# Reshaping a nanobody against the arsenite metallochaperone ArsD

The nanobody covers a patch of ArsD, the arsenite efflux transporter metallochaperone, where helices meet loops. The helices present a largely hydrophobic surface that includes methionine and phenylalanine, while the loops offer polar side chains and exposed backbone.

Target sequence: MKIEIFEPTMCCSTGICGPSVDEKLVKISEDIEILKDEFKGLTIERYQPQTHAMKFMSNMDVGKLVRENGQQILPITVLDGKVIKSGAYPSLEELKSNLRGE

Starting nanobody: EVQVVESGGGLVQPGGSLRLSCAASGFTEPFENYNWAWYRQAPGNQHERVAIIYVLGIYNYRDSVKGRFTISRDNAKNTGYLQMNSLKSEDTAVYYCATTLSLDSPPSRVIVYWGQGTQVTVSS

Folding the sequences together gives this model.
Amino acid sequence: MKIEIFEPTMCCSTGICGPSVDEKLVKISEDIEILKDEFKGLTIERYQPQTHAMKFMSNMDVGKLVRENGQQILPITVLDGKVIKSGAYPSLEELKSNLRGE
Amino acid sequence: EVQVVESGGGLVQPGGSLRLSCAASGFTEPFENYNWAWYRQAPGNQHERVAIIYVLGIYNYRDSVKGRFTISRDNAKNTGYLQMNSLKSEDTAVYYCATTLSLDSPPSRVIVYWGQGTQVTVSS
């Protein structure tokens, strides 16, 4: 199973820059670590436009969503080629539910 | 060889507007695969990125220009633009267009092509 998260641009690769911390970005990073521990063989990749331009260009569903809705539709989460969430990071419960086929 | 030429600079009063253009030629990849950025350098300062437009039209701005500057591009004309409104004296600088290509994910190499710059002067 492979999760691909198409993220907005950030001031650094983790989204944690200086004294202000975006709690949503801390949460998704923590949730990713929990998922890796619980789901063996799970691959999770995070893509940003500044480092992974060709991933954005090669995913037709992501491209369509961004063209139609603008970049505020990011982040977009894809599980095994299917978009499962857009406009926000999925919660840990949402990710587990999708990974279990629920 | 990739060449990048800036134009549209000049002298303008505070509160005025300018539109910078960045014409490019010699690309070996489709124009839409390139990222386009505007940098500026005032005397005695380092270059700073003002705005960038990535693939799919995804953009970012330096905080000091948000709401005043708009980056765009015209893929059919191989041209990038920076619309600058509500100009302030602090915007005085030489403005450079830069285009970059990143073919891999993750990129193994980023190729940067710079222009010669265009002067923007905001003065009473």
């Amino acid at each position: 199973m492979k999760i691909e998260i198409f993220e907005p641009t950030m001031c650094c690769s983790t989204g944690i820059c200086g004294p202000s911390v975006d709690e949503k970005l801390v949460k998704i990073s923590e949730d990713i670590e929990i998922l890796k521990d619980e789901f063996k063989g799970l691959t999770i990749e995070r893509y940003q436009p500044q480092t992974h331009a060709m991933k954005f260009m090669s995913n037709m569903d992501v491209g369509k969503l961004v063209r139609e809705n603008g970049q505020q539709i990011l982040p977009i989460t894809v599980l095994d080629g299917k978009v499962i969430k857009s406009g926000a990071y999925p919660s840990l419960e949402e990710l587990k539910s999708n990974l279990r086929g629920e | 060889e990739v060449q990048v030429v800036e134009s549209g600079g000049g002298l303008v009063q505070p509160g005025g507007s300018l539109r910078l253009s960045c014409a490019a030629s010699g690309f070996t990849e489709p124009f839409e695969n390139y990222n386009w950025a505007w940098y500026r350098q005032a005397p005695g300062n380092q270059h700073e990125r003002v705005a960038i437009i990535y693939v799919l039209g995804i953009y970012n701005y330096r905080d000091s220009v948000k709401g005043r500057f708009t980056i765009s591009r015209d893929n059919a004309k191989n041209t990038g633009y920076l619309q600058m409104n509500s100009l302030k004296s602090e915007d005085t600088a030489v403005y450079y267009c830069a285009t970059t290509l990143s073919l891999d994910s993750p990129p193994s190499r980023v190729i940067v092509y710079w222009g010669q710059g265009t002067q923007v002067t905001v003065s009473s």

All structures and binding outcomes here are computed predictions, not measurements. Numbering runs sequentially along each chain and follows no antibody scheme. Each variant is made from, and compared with, the template, meaning the best design so far.

## Valine 55 to phenylalanine, tyrosine 59 to threonine and leucine 103 to phenylalanine

In this model, these replacements together appear to leave the nanobody worse at binding ArsD. In the template's CDR2, Val55 rests on target Ala53 and Met57, and Tyr59 engages target Gln71. Leu103, in CDR3, only grazes target Met54. The variant cannot be placed reliably, and the loss cannot be assigned to any one replacement.

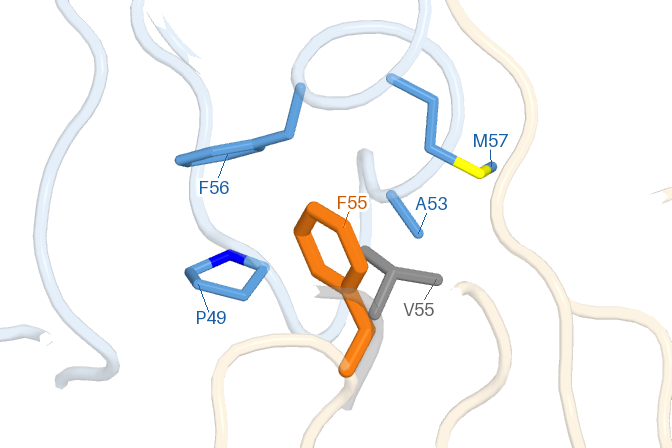
Valine 55 to phenylalanine, with the old side chain gray, the new one orange, and target Pro49, Ala53, Phe56 and Met57 blue. In every panel, a dashed line is a polar contact in that particular model; the text counts only contacts that most of the models share.

## Leucine 56 to arginine

Arginine here appears detrimental to predicted binding. The binder's Leu56 lies against target Phe56, Met57, Gly63 and Val66. The variant's position is uncertain, but this nonpolar helical surface probably offers little to compensate for burying a charge.

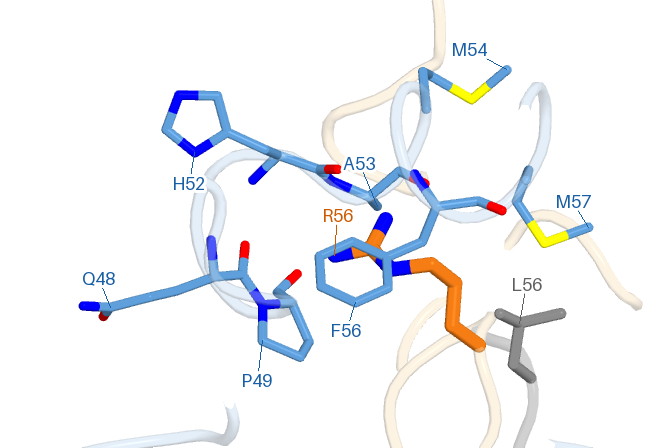
Leucine 56 to arginine, overlaid on the template's pose near target Ala53, Phe56 and Met57.

## Asparagine 60 to leucine, serine 102 to leucine and proline 106 to glutamine

Versus the template, this combination is predicted to bind worse. The binder's Asn60 hydrogen-bonds to target Thr9, which a leucine side chain cannot do. In CDR3, Ser102 brushes target Ala53 and Met54, and Pro106 makes no lasting contact. Losing the bond may matter, but the variant has no dependable pose and the effects cannot be separated.

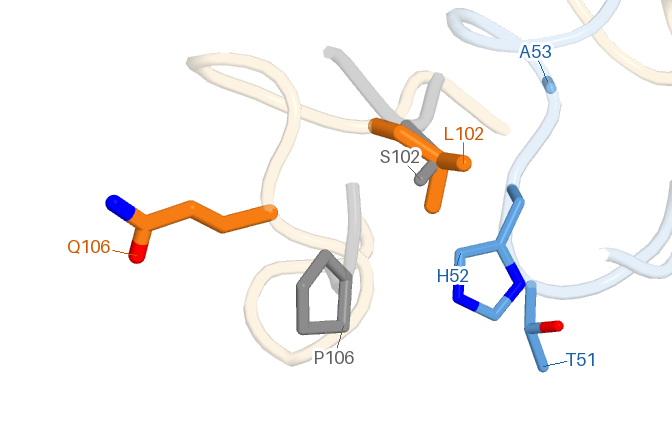
Serine 102 to leucine and proline 106 to glutamine, overlaid on the template's pose near target Thr51, His52 and Ala53.

## Tyrosine 54 to histidine

The histidine variant's computed affinity seems lower than the template's. Tyr54, in CDR2, leans on target Thr9, Pro49 and Gln50. Histidine keeps a bulky ring but is more polar, perhaps taking up room without packing as well. No trustworthy pose is available to check this.

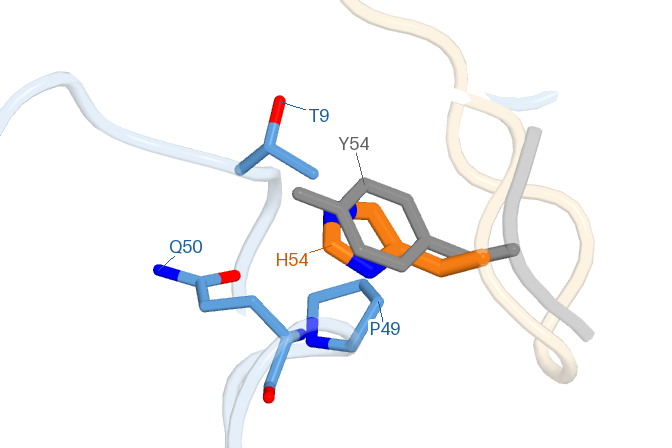
Tyrosine 54 to histidine, overlaid on the template's pose beside target Thr9, Pro49 and Gln50.

## Tyrosine 59 to leucine

In this model, leucine appears to make the nanobody a poorer binder. Its Tyr59 lies against target Gln71 and hydrogen-bonds to it through the binder's backbone. Leucine retains that backbone, so the missing flat ring may be the problem, although the new contacts are unresolved.

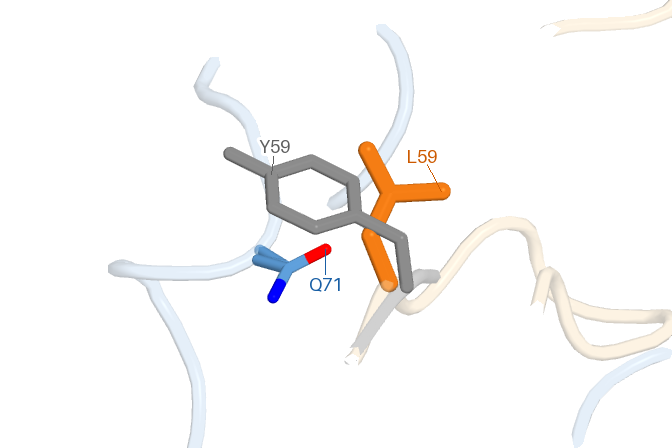
Tyrosine 59 to leucine, overlaid on the template's pose beside target Gln71.

## Tyrosine 59 to asparagine

Asparagine appears to harm modelled binding. Its amide could in principle pair with target Gln71, but no clear bound arrangement emerges. A short polar side chain may be a poor substitute for tyrosine's broad surface.

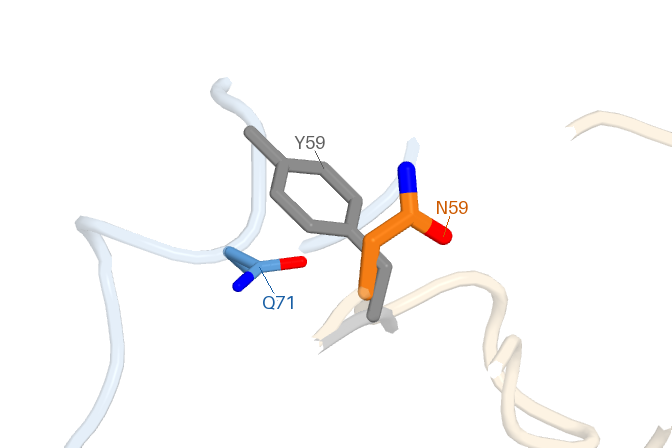
Tyrosine 59 to asparagine, overlaid on the template's pose beside target Gln71.

## Leucine 56 to valine

Compared with the template, the valine variant is expected to bind worse. Valine is still hydrophobic, but it is shorter and may not span the target patch from Phe56 to Val66. Its placement is uncertain, but taken with the arginine result, this suggests that both reach and nonpolar character matter.

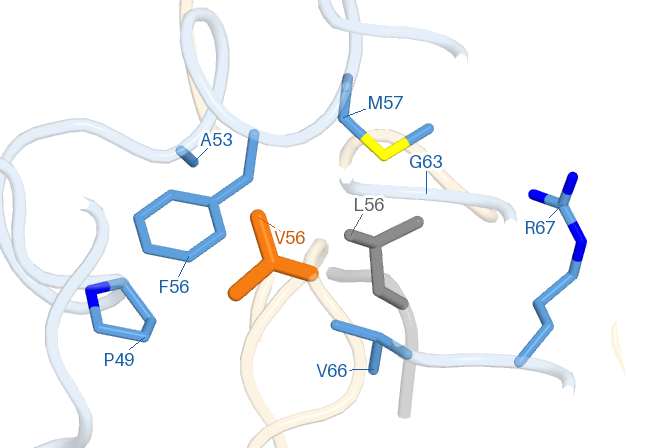
Leucine 56 to valine, overlaid on the template's pose near target Phe56, Met57, Gly63 and Val66.

## Proline 106 to leucine

Predicted affinity seems lower with leucine than in the template. The binder's Pro106 has no persistent target partner and the variant has no settled pose, so contacts do not explain the result. Proline may help to shape CDR3.

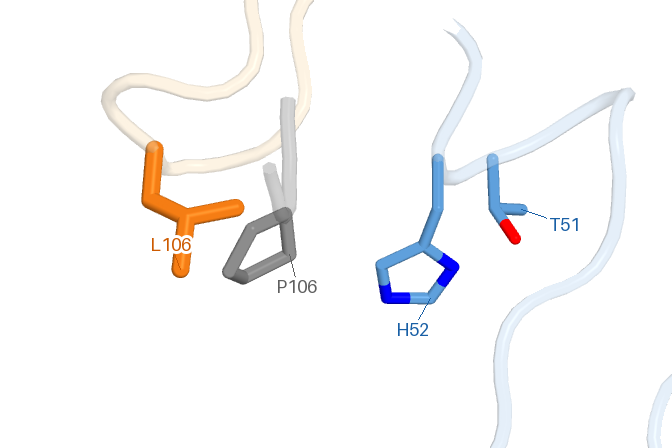
Proline 106 to leucine, overlaid on the template's pose near target Thr51 and His52.

## Tyrosine 59 to threonine

In this model, threonine on its own appears to weaken binding. The complex is again poorly defined, but a small branched side chain probably cannot cover target Gln71 as tyrosine does. The starting design remains the template.

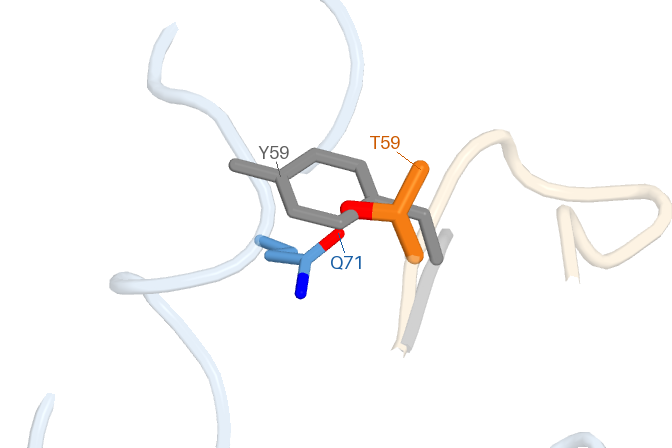
Tyrosine 59 to threonine, overlaid on the template's pose beside target Gln71.

## Tyrosine 54 to alanine

Alanine appears beneficial to predicted binding. It still touches target Pro49 and Gln50 but gives up Thr9, which the binder's Ile52 now contacts. Asn35, in CDR1, settles against target Gln50 and hydrogen-bonds to its backbone, while the binder's Leu56 loses touch with target Gly63.

Removing the ring plausibly lets neighboring residues approach the target loops, which histidine would be too bulky to allow. A large residue can make contacts of its own while obstructing others. This variant becomes the template.

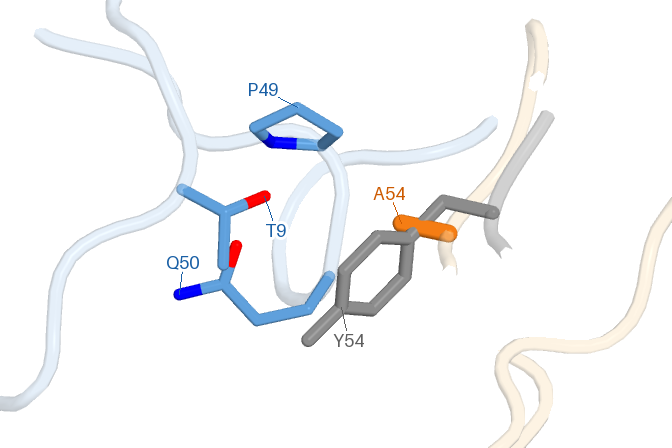
Tyrosine 54 to alanine, beside target Thr9, Pro49 and Gln50.

## Asparagine 35 to leucine

Against the new template, the leucine variant is predicted to bind far worse. Leucine is about the size of asparagine but cannot reproduce its hydrogen bond to the backbone of target Gln50. The variant has no reliable pose, but the large loss suggests that this polar pairing is important.

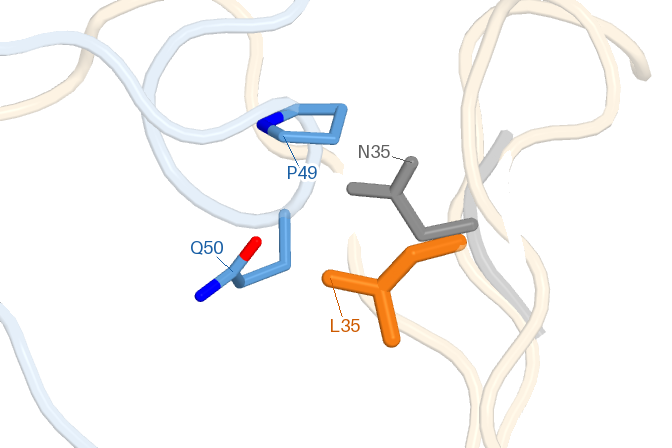
Asparagine 35 to leucine, beside target Pro49 and Gln50.

## Tyrosine 59 to threonine, alongside Ala54

With threonine, computed affinity seems lower than that of the Ala54 template. The binder's Thr59 keeps the backbone hydrogen bond to target Gln71, adds a side-chain bond to it, and bonds through its backbone to target Thr9. Tyrosine's packing against Gln71 is gone, however, and may be worth more than the added bonds.

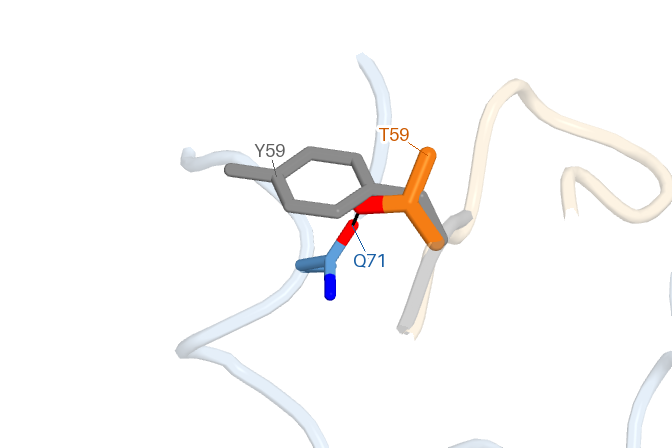
Tyrosine 59 to threonine, beside target Gln71.

## Asparagine 33 to phenylalanine

In this model, phenylalanine appears to leave the nanobody better at binding ArsD. Asn33, in CDR1, scarcely reaches target Met57, whereas Phe33 lies against both Met54 and Met57. The binder's Val55 also gains contact with target Phe56. Flexible, sulfur-containing methionines pack well around aromatic rings, which likely explains the gain. Phe33 joins Ala54 in the template.

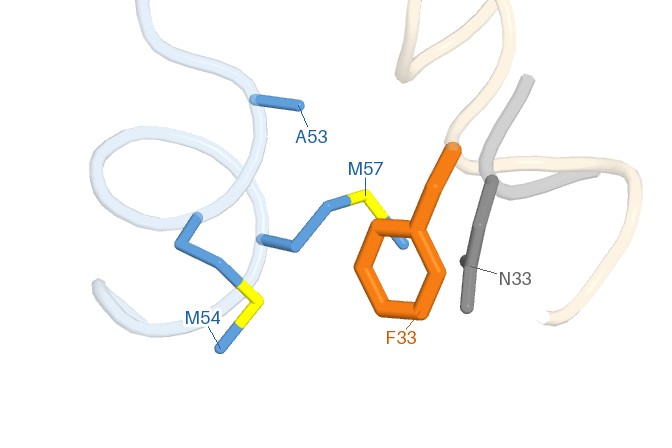
Asparagine 33 to phenylalanine, beside target Ala53, Met54 and Met57.

## Isoleucine 58 to asparagine

Asparagine appears severely detrimental to modelled binding. Ile58, in CDR2, nestles among target Pro49, Phe56, Val66, Gln71 and Leu74. An amide in this mostly hydrophobic setting would probably shed water without finding good partners, though the variant's own contacts cannot be determined.

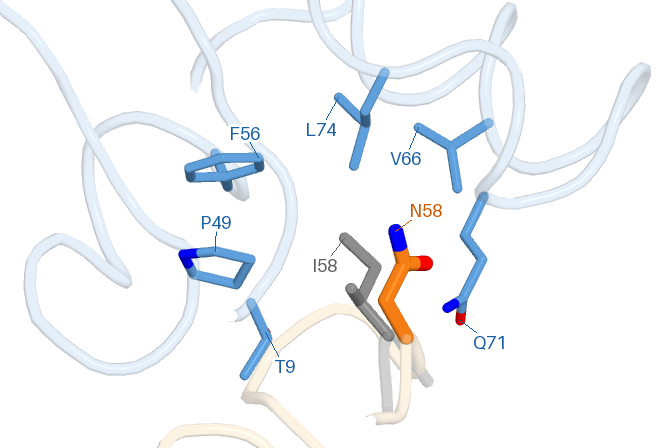
Isoleucine 58 to asparagine, overlaid on the template's pose among target Pro49, Phe56, Val66, Gln71 and Leu74.

## Aspartate 104 to histidine

Versus the template, the histidine variant is predicted to bind about equally well. Asp104, in CDR3, skims target Thr51 and His52, while His104 rests on target Met54. The new contact apparently brings no net benefit, and the template keeps aspartate.

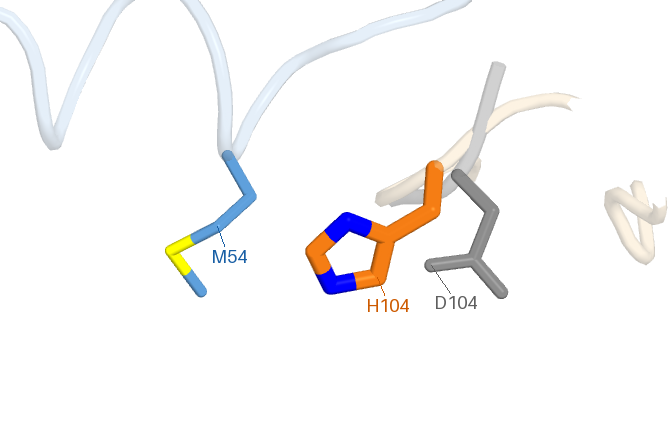
Aspartate 104 to histidine, beside target Met54.

## Valine 55 to tryptophan

The tryptophan variant's expected affinity seems far below the template's. The binder's Val55 fits among target Pro49, Ala53, Phe56 and Met57, and tryptophan retains only Phe56 and Met57. The binder's Leu56 trades target Phe56 and Met57 for Arg67, and its Ile58 also loses target Phe56. The large ring system seems to displace its neighbors from the hydrophobic patch.

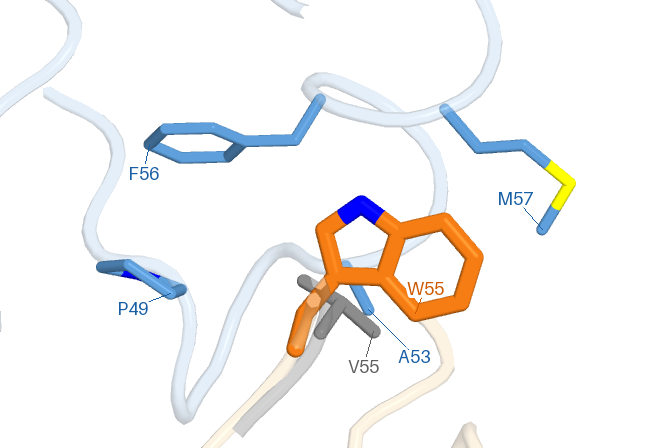
Valine 55 to tryptophan, among target Pro49, Ala53, Phe56 and Met57.

## Tryptophan 36 to isoleucine

In this model, isoleucine appears to improve binding. Neither side chain at this CDR1 position holds a steady contact with ArsD, and the binder's framework Arg49 loses a hydrogen bond to the backbone of target Met10. The contacts do not account for the gain, which might come from repacking within the nanobody. Ile36 is carried forward.

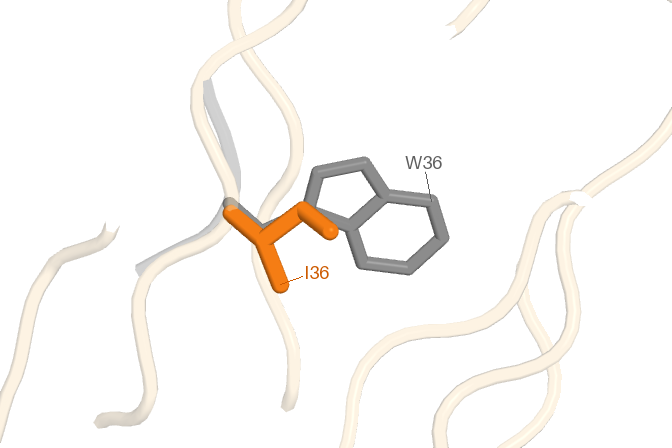
Tryptophan 36 to isoleucine, with no target residue close enough to be drawn.

## Leucine 103 to glutamate

Glutamate appears largely inconsequential for predicted binding. The binder's Leu103 only brushes target Met54, while Glu103 lies against target Thr51 and bonds to it backbone to backbone. The binder's Ser102 shifts its hydrogen bond from the backbone of target Thr51 to that of Ala53 and gains packing against His52 and Ala53. Meanwhile, the binder's Val55 loses target Phe56. These changes may cancel out, and leucine stays.

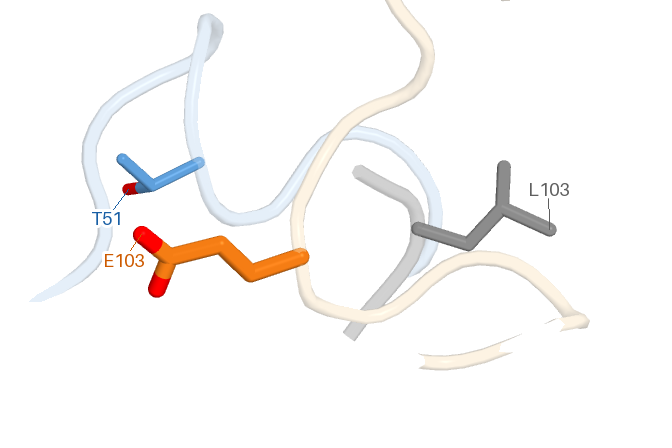
Leucine 103 to glutamate beside target Thr51, with the template overlaid on the variant's pose.

## Proline 30 to serine, serine 105 to glycine and isoleucine 111 to proline

Compared with the template, this combination is predicted to bind better. Binder positions 30, in CDR1, and 111, in CDR3, make no sustained target contact before or after. Ser105 makes none either, but Gly105 forms a backbone-to-backbone hydrogen bond with target Thr51. The binder's Ser102 gains a similar bond with target Ala53, and its Leu103 now rests on target Met54.

Glycine's conformational freedom may let CDR3 follow the target backbone more closely, but no variant isolates its contribution. All three replacements are kept.

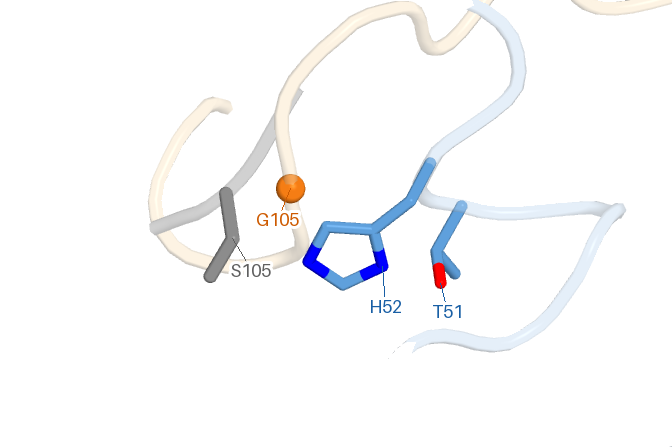
Serine 105 to glycine, beside target Thr51 and His52.

## The resulting design

This last variant is the best overall, with far better predicted binding than the start. It carries Ser30, Phe33, Ile36, Ala54, Gly105 and Pro111.

Final nanobody: EVQVVESGGGLVQPGGSLRLSCAASGFTESFEFYNIAWYRQAPGNQHERVAIIAVLGIYNYRDSVKGRFTISRDNAKNTGYLQMNSLKSEDTAVYYCATTLSLDGPPSRVPVYWGQGTQVTVSS

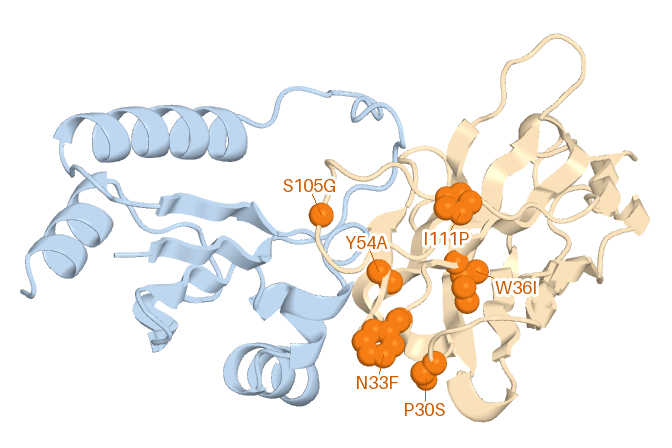
The whole final complex, with ArsD pale blue, the nanobody pale orange and the side chains that differ from the start as orange spheres.

## What ArsD wants from a binder

The predictions favor a closely fitted hydrophobic CDR2, with Val55, Leu56 and Ile58 covering the surface around target Phe56. They also favor a small side chain at binder position 54, tyrosine at 59 against target Gln71, and an aromatic ring at 33, which in the final design rests on target Met57.

Around this core, they favor hydrogen bonds to the target's backbone. The binder's Asn35 pairs with target Gln50, its Asn60 with target Thr9 and its Arg49 with target Cys11, though only Asn35 is tested alone. In CDR3, Ser102, Leu103 and Gly105 bond along the target stretch from Thr51 to Met54. Side-chain identity seems less critical at binder positions 103 and 104, and isoleucine is preferred to tryptophan at 36.

In the binder, the predictions argue against rings at 54, great bulk at 55, a charged or shorter side chain at 56, a polar one at 58, a nonpolar one at 35, and leucine at 106. They also discourage giving up the ring at 59, even in exchange for extra hydrogen bonds.